Researcher: The target is an SIS domain-containing protein from Lacrimispora indolis, or possibly one domain of it: MLIEAINKNYEKLNESDIRNDFLNTCQQVESSANLLKIAKEIRKSQNVVYGTGQAQSHCAMEMQRLFVQMNKYIYYVGASDELYMLSKNLGPDDLVIVISLSGNVQKIKVTLQLLHLKKVKLVSITNLQSNLLAGMSDYSLYAVSNPVKIGEHLYHNSFVNFLTVIEYVFLSYIEVSEGQSPSIYLFSTVFRNISYPDLSMRTDSPLPLGTSVISLELSQYKQEI

The starting design is a 63-residue minibinder: MSAYDQARFLLRSKARYLYDEGVITRDQYDEFIRRINNAGDDAEELLDIYLQLYILHYIKLAQ

This is the structural model for those sequences.
């Protein structure tokens, strides 16, 4: 009952906010020189993907699922201790992809430093902000996922656009592997006229980036049930 | 293959996945497929379908 009510409110309210964040994510990712570079690195590497939290781990598992369709295995790591143990044996032929909302990865900083010493390539996928993980990464991609206040001290960030970024990486991989290029850039062509028609029109919204009912506490509340 | 053809293909693949995973019913799946096929090159309809499917996918992942 509570979860159903939250999900219905999430769908109703977040579609509007997620629409703008989605279009901004598409624009940000399609303009990134890193998208094609990451796809090429995945192709030539043994790949590992790690999520710093529960939602990020679900995104990491989805990335593994997607790439199986192209007979490309990206090994999902479920725990920071496992990532540390792997980092002892990884080398220049390996790529590690870290998915983190904030990019504040102090808990795994030692592991990331070891990867650097082992000359392992590091890719970050984070919210669009300056962060430690991106600063330590060889390549970075960004989702646009704005926090929305849903209670007095309670904020939520949707991970829908992390799925979007992961799908862009997968489509870019298909492009480099199959030699067909149009599908990625054609999302910007398909959706371009839907996005905000003018940056000045975005000033009509008092909080254009901040109205989502998705919350971190939904995850915490669900875990307590 | 046009950009719209590719977008519709990806949407149909996402809908099939959600059906196979039990996130949507057969009737919901058939309706998504009908909407995708009937959308043609209607970017607004394709975006609406995109967001609905991605929200459903995210909700499943968040369970």
């Amino acid at each position: 009952m509570l979860i159903e009510a939250i999900n219905k409110n999430y769908e109703k309210l977040n579609e509007s906010d997620i629409r703008n964040d989605f279009l901004n994510t598409c624009q940000q990712v399609e303009s990134s020189a890193n998208l094609l570079k990451i796809a090429k690195e995945i192709r030539k590497s043994q790949n590992v993907v790690y999520g710093t939290g529960q939602a990020q781990s679900h995104c990491a598992m989805e990335m593994q699922r997607l790439f199986v369709q192209m007979n490309k295995y990206i090994y999902y790591v479920g725990a920071s201790d496992e990532l540390y143990m792997l980092s002892k044996n990884l080398g220049p032929d390996d790529l590690v992809i870290v998915i983190s909302l904030s990019g504040n990865v102090q808990k795994i900083k030692v592991t990331l430093q070891l990867l650097h010493l082992k000359k392992v390539k590091l890719v970050s996928i984070t919210n669009l902000q300056s962060n430690l993980l991106a600063g330590m990464s060889d390549y970075s991609l960004y989702a646009v996922s704005n926090p929305v206040k849903i209670g007095e001290h309670l904020y939520h960030n949707s991970f829908v656009n992390f799925l979007t970024v992961i799908e862009y990486v997968f489509l870019s991989y298909i492009e480099v592997s199959e030699g067909q290029s149009p599908s990625i850039y054609l999302f910007s062509t398909v959706f371009r006229n839907i996005s905000y028609p003018d940056l000045s029109m975005r000033t009509d919204s008092p909080l254009p980036l901040g109205t989502s009912v998705i919350s971190l506490e939904l995850s915490q509340y669900k875990q307590e049930i | 293959m046009s950009a719209y053809d590719q977008a519709r293909f990806l949407l149909r693949s996402k809908a099939r996945y959600l059906y196979d995973e039990g996130v949507i019913t057969r009737d919901q799946y058939d309706e998504f497929i009908r909407r995708i096929n009937n959308a043609g090159d209607d970017a607004e309809e394709l975006l609406d379908i995109y967001l609905q499917l991605y929200i459903l996918h995210y909700i499943k992942l968040a369970q």

Where does it sit?

Modeller: Its first and third helices lie against a largely helical site. Nonpolar target residues such as F22, V160, L163, F191 and I194 line it, alongside the charged R19, E62, R65 and E167. All structures and outcomes here are computed, with each predicted complex judged at its interface, and none is measured. Every trial is compared with the incumbent, the best design so far.

Researcher: What does L47A do, in the binder's third helix?

Modeller: It is strongly disfavored by the calculation. Leucine rests against target R19, F22, F191 and I194, whereas the alanine variant has no reliable predicted placement. A lone methyl group probably leaves too much of that patch unfilled.

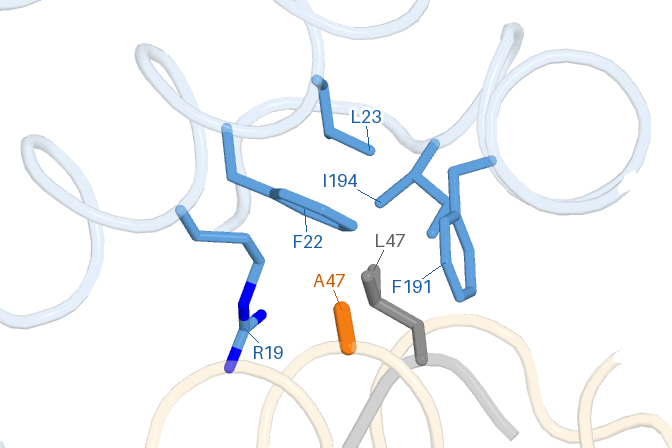
Binder swap L47A near target R19, F22, F191 and I194, with the old side chain gray, the new one orange and target residues blue. Only one of the repeated predictions is pictured each time, with dashes for its possible hydrogen bonds; a bond that most other predictions lack is treated as absent in the text.

Researcher: And L10F, in the first helix?

Modeller: That underperforms in silico. Leucine only grazes target F187, while phenylalanine lies against target E167. Binder Y17 gains a hydrogen bond to target R65, and binder D48 a salt bridge to target R19. These gains don't explain the decline.

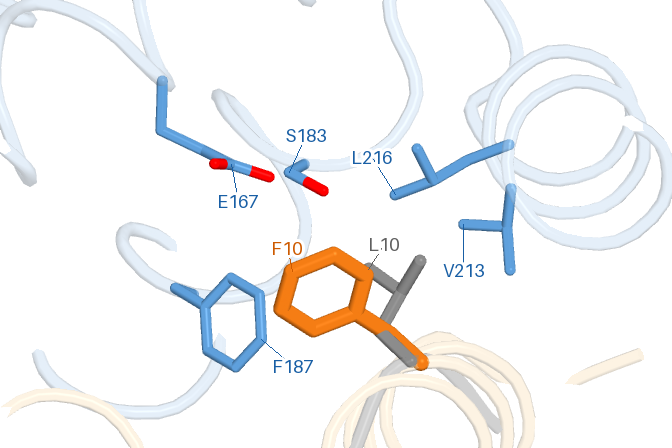
Binder swap L10F with target E167, S183 and F187, the old binder overlaid on the new pose.

Researcher: How about Q6A, in the same helix?

Modeller: The calculation disfavors it. Glutamine hydrogen-bonds to the backbone of target S183, which alanine's side chain cannot do; it touches target P182 instead. The binder moves, gaining the D48 salt bridge to target R19 but losing Y54's packing against target E167. The missing hydrogen bond may have helped position the helix.

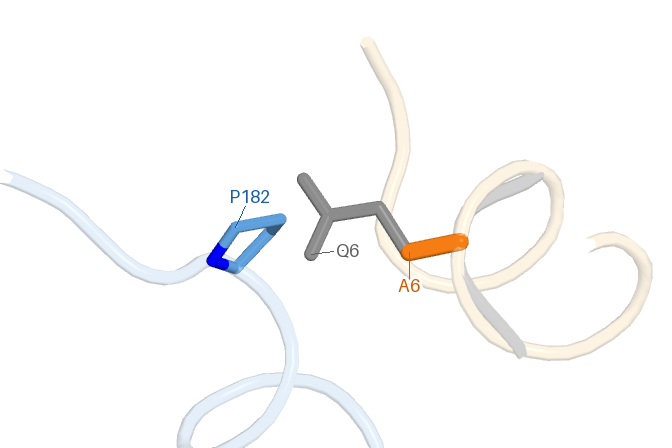
Binder swap Q6A beside target P182, the old binder overlaid on the new pose.

Researcher: What if Y4F, L46K and A62R come together?

Modeller: The trio underperforms in silico. Binder position 4 still meets target V190, while 46 and 62 remain marginal contacts. As the pose changes, binder K14 trades its salt bridge with target E167 for one with target E62, and binder Y54 stops packing against E167. No individual swap can be blamed.

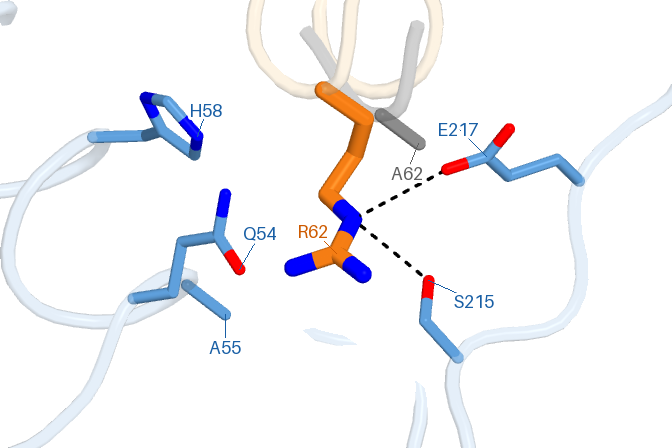
Binder swap A62R near target Q54, A55, H58 and E217.

Researcher: What about L61N, near the binder's C-terminus?

Modeller: It is disfavored by the calculation. Leucine nestles against target H58 and L163, and its backbone hydrogen-bonds to H58. With asparagine, the binder's placement becomes uncertain. A shorter, polar side chain presumably covers that surface poorly.

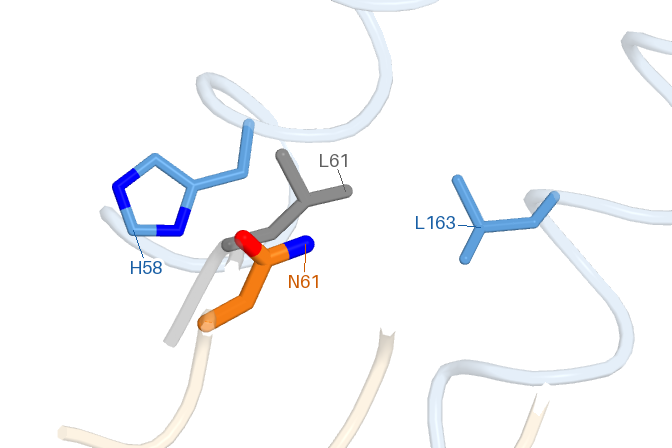
Binder swap L61N beside target H58 and L163.

Researcher: How does Y58W fare, in the third helix?

Modeller: It outperforms the start in silico and becomes the incumbent. Tyrosine contacts target F159 and V160; tryptophan keeps those and reaches target A55, H58, C59 and L163. The larger ring system seems to fill this mostly nonpolar recess better. The pose also adjusts, and binder Y17 gains a hydrogen bond to target R65.

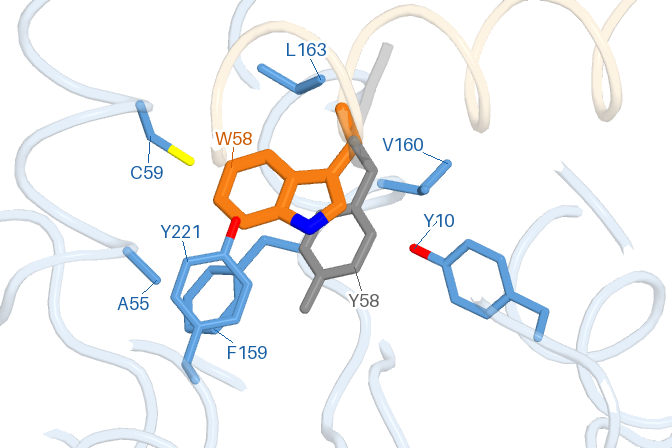
Binder swap Y58W among target A55, C59, F159, V160 and L163.

Researcher: And A3L, near the binder's N-terminus?

Modeller: It underperforms badly in silico. Alanine touches target T189, and leucine adds target L186, but the binder shifts and its A43 loses target V190. There may be too little room for a bigger side chain without displacing the helices.

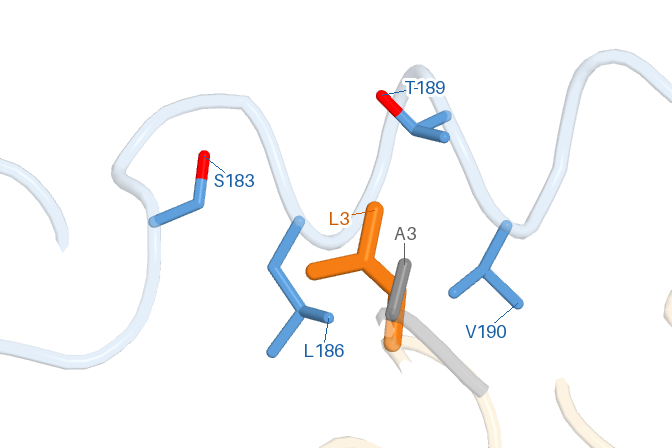
Binder swap A3L near target L186, T189 and V190.

Researcher: What happens with Q6A, Q28E and W58E?

Modeller: The calculation disfavors the set. Binder position 6 moves from target P182 to S183, and 28, in the second helix, settles against target L2. Glutamate at 58 hydrogen-bonds to target S158 and the F159 backbone, but gives up A55, H58, C59 and L163. In the altered pose, binder K14 loses its bridge to target E167. Losing the ring is a plausible cost, though Q6A was already unfavorable alone.

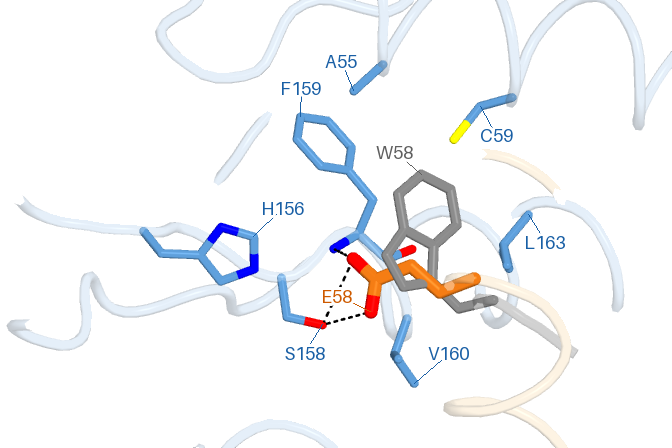
Binder swap W58E among target A55, C59, S158, F159, V160 and L163.

Researcher: What about Q28W by itself?

Modeller: It performs about the same in silico, so the incumbent stays. Glutamine only brushes target L2, and tryptophan finds no lasting partner, although the pose moves. This position appears peripheral.

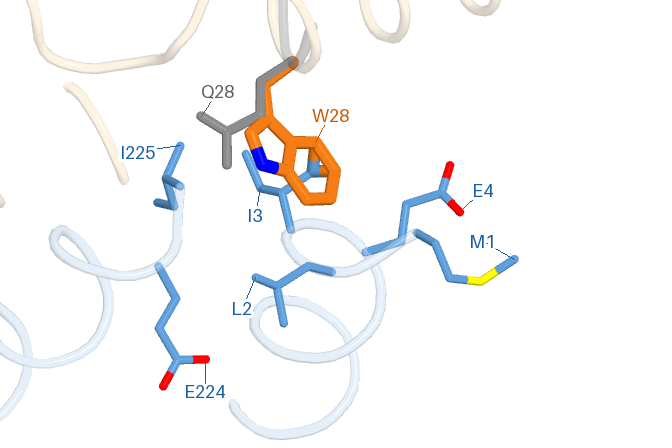
Binder swap Q28W near target M1, L2 and I3, the old binder overlaid on the new pose.

Researcher: And F9M, L47A and I55V as a group?

Modeller: They underperform in silico. Binder position 9 loses target P182, while alanine at 47 keeps target F191 but loses R19, F22, L23 and I194. Valine at 55 meets target V213, where isoleucine only skimmed V160. The binder repositions, and its E44 no longer pairs with target R19. This fits the earlier L47A result without isolating it.

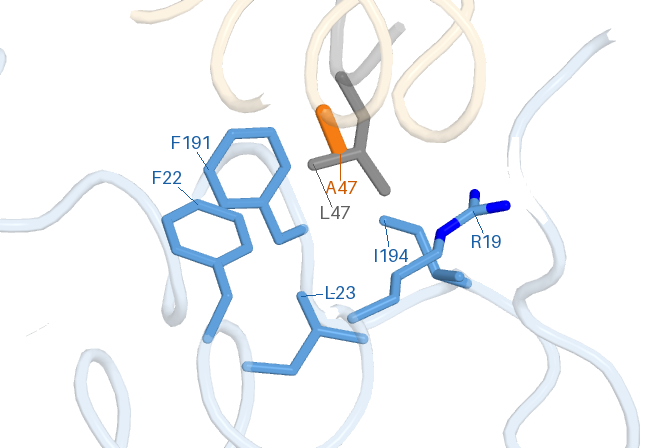
Binder swap L47A with target R19, F22, L23, F191 and I194.

Researcher: What does W58Q do?

Modeller: The calculation disfavors it heavily. Glutamine hydrogen-bonds to target S158 and the backbones of F159 and V160, but abandons tryptophan's contacts with target A55, H58, C59 and L163. The pose shifts, and binder K14 switches from target E167 to E62, near the like-charged R65. As with glutamate, hydrogen bonds apparently cannot replace broad aromatic packing here.

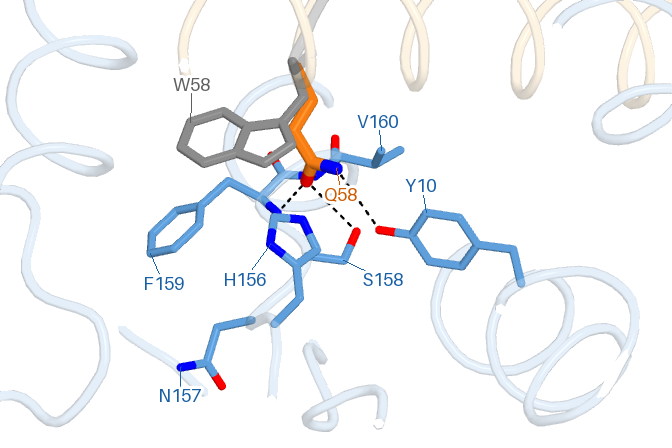
Binder swap W58Q near target S158, F159 and V160, the old binder overlaid on the new pose.

Researcher: How do Y17F, E44D and L51I do together?

Modeller: They are neither favored nor disfavored, and none is kept. Phenylalanine at 17 still lies against target R65 but lacks the hydroxyl for a hydrogen bond. Aspartate at 44 keeps the salt bridge to target R19 and adds one to R202, while isoleucine at 51 retains target R19 and F22. The pose moves, and gains and losses may cancel.

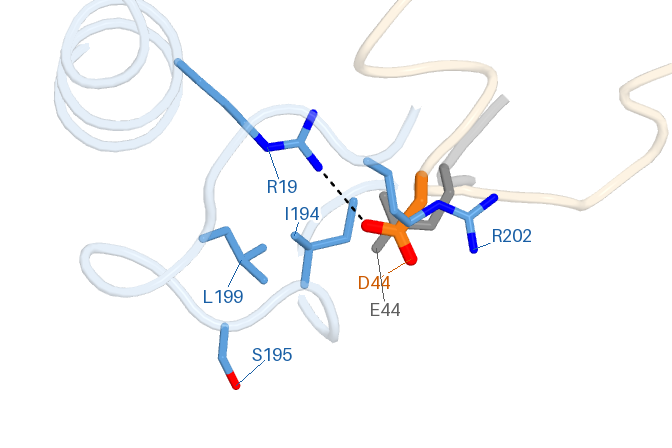
Binder swap E44D near target R19, I194 and R202.

Researcher: And A3V?

Modeller: It underperforms by a wide margin in silico. Like leucine, valine adds target L186 to alanine's contact with T189, and the binder moves. Binder Y17 loses its hydrogen bond to target R65, which binder K14 now approaches despite their shared charge. Both swaps suggest a tight spot, and valine also suits helices less well.

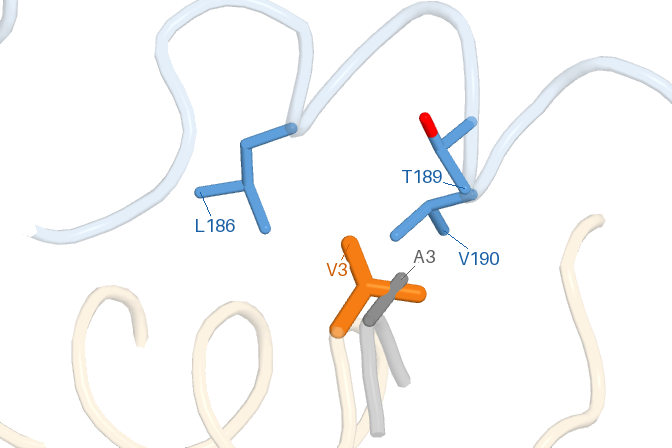
Binder swap A3V beside target L186, T189 and V190.

Researcher: What comes of Q28V, A43F and I59Q?

Modeller: The combination is sharply disfavored by the calculation, and no dependable pose emerges. Beforehand, binder Q28 and I59 have little or no target contact, whereas A43 sits against target V190 and I194. Crowding by phenylalanine there is a reasonable suspicion, but remains unproven.

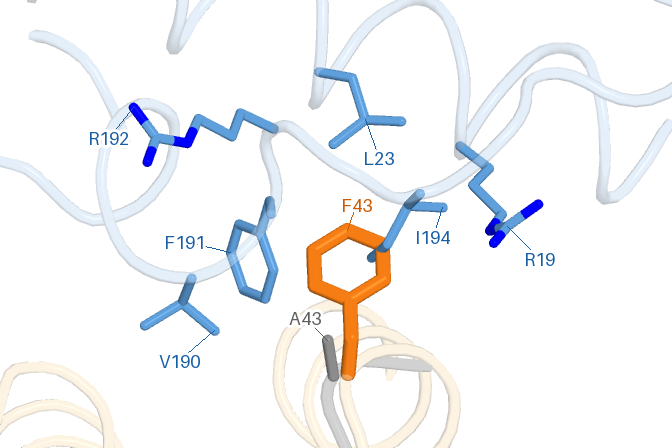
Binder swap A43F near target V190, F191 and I194, the variant overlaid on the earlier design's pose.

Researcher: What about V23L, in a binder loop, with L56M and L61M?

Modeller: In silico, these underperform severely. Binder position 23 has no stable target contact either way, and 56 loses target L2. Methionine at 61 still touches target L163 and exchanges E62 for H58, but the backbone hydrogen bond to H58 disappears. Those losses may contribute, though the swaps cannot be separated.

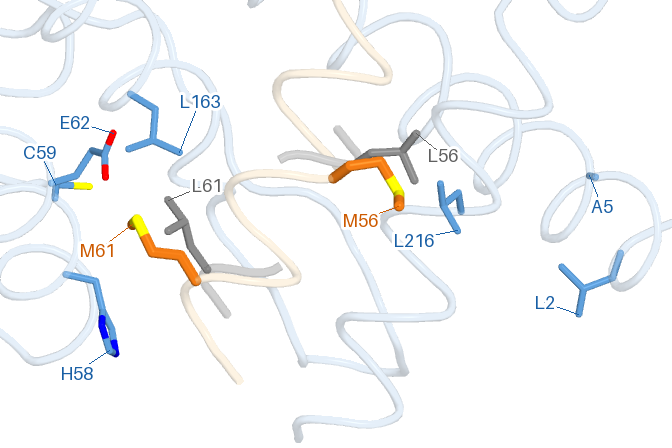
Binder swaps L61M and L56M with target L2, H58, E62 and L163.

Researcher: How does Y54M fare, in the third helix?

Modeller: It is strongly favored by the calculation and becomes the incumbent. Tyrosine leans on target E167 and hydrogen-bonds to it; methionine instead reaches target F22, L163 and T164. As the binder resettles, its K14 packs against E167, and its Y50 hydrogen-bonds to E167 and contacts target F191. A flexible nonpolar chain probably fits better here, leaving the glutamate to neighboring side chains.

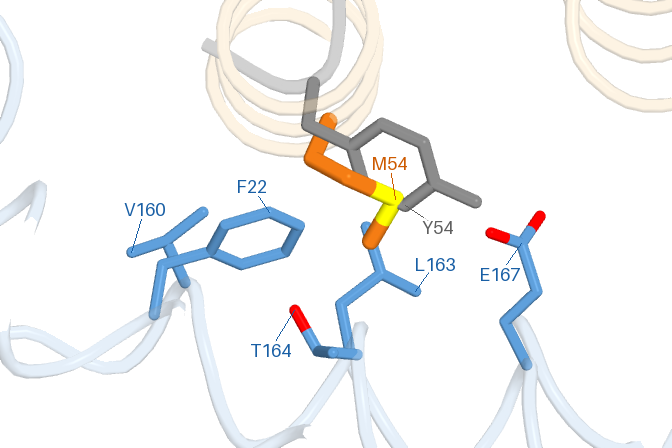
Binder swap Y54M among target F22, L163, T164 and E167.

Researcher: And L11A, E44D and L47V together?

Modeller: They outperform the incumbent in silico, so all are kept. Binder position 11 makes no persistent target contact before or after. Aspartate at 44 retains the salt bridge to target R19 and loses the one to R202, but hydrogen-bonds to the backbones of target S195 and Y196. Valine at 47 preserves leucine's contacts and adds target R19, so it seems large enough where alanine was not. Binder Y4 gains a hydrogen bond to target N193, while binder Y50 loses its bond to target E167. The credit belongs to the group.

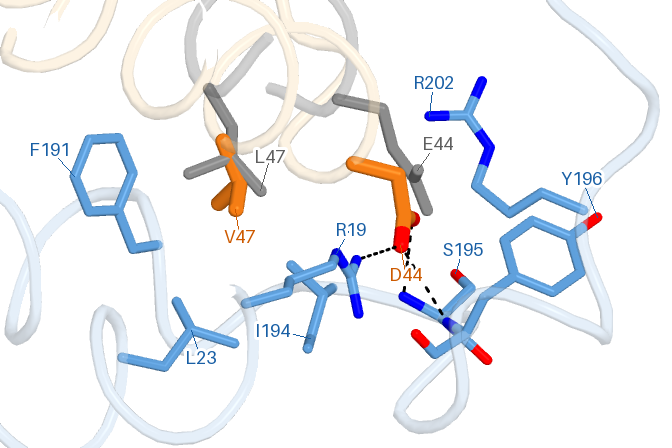
Binder swaps L47V and E44D among target R19, F191, I194, S195, Y196 and R202.

Researcher: Which design comes out best overall?

Modeller: The one carrying L11A, E44D, L47V, Y54M and Y58W. It far outperforms the start in silico and has a confidently predicted interface, though real binding is unknown.

Its sequence is: MSAYDQARFLARSKARYLYDEGVITRDQYDEFIRRINNAGDDADELVDIYLQLMILHWIKLAQ

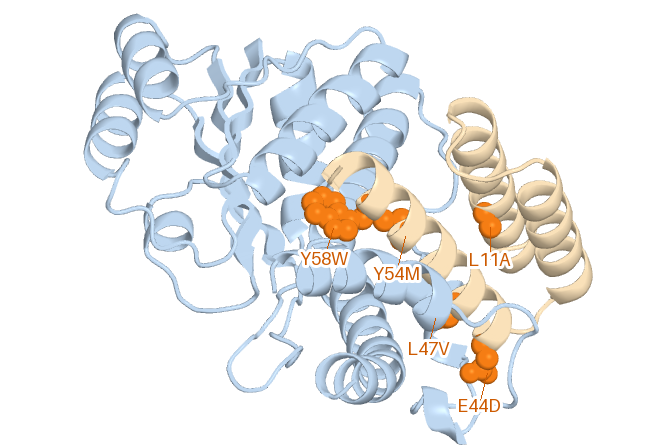
The whole final complex, target pale blue and binder pale orange, with side chains that differ from the start as orange spheres.

Researcher: So what does this target want from a binder?

Modeller: The predictions favor a nonpolar face along the binder's third helix. That means leucine or valine at 47 against target F22, F191 and I194, methionine at 54 against target L163 and T164, tryptophan at 58 beside target F159 and V160, and leucine at 61 near target H58 and L163.

Polar contacts border that face in the best model. Binder Q6 bonds to the target S183 backbone, binder K14 pairs with target E167, and binder D44 and D48 pair with target R19, although only Q6 among these was swapped alone.

The predictions favor keeping alanine at binder position 3 and, less certainly, at 43. They argue against alanine at 6 or 47, phenylalanine at 10, and small polar replacements at 58 or 61, even when a swap brings new hydrogen bonds.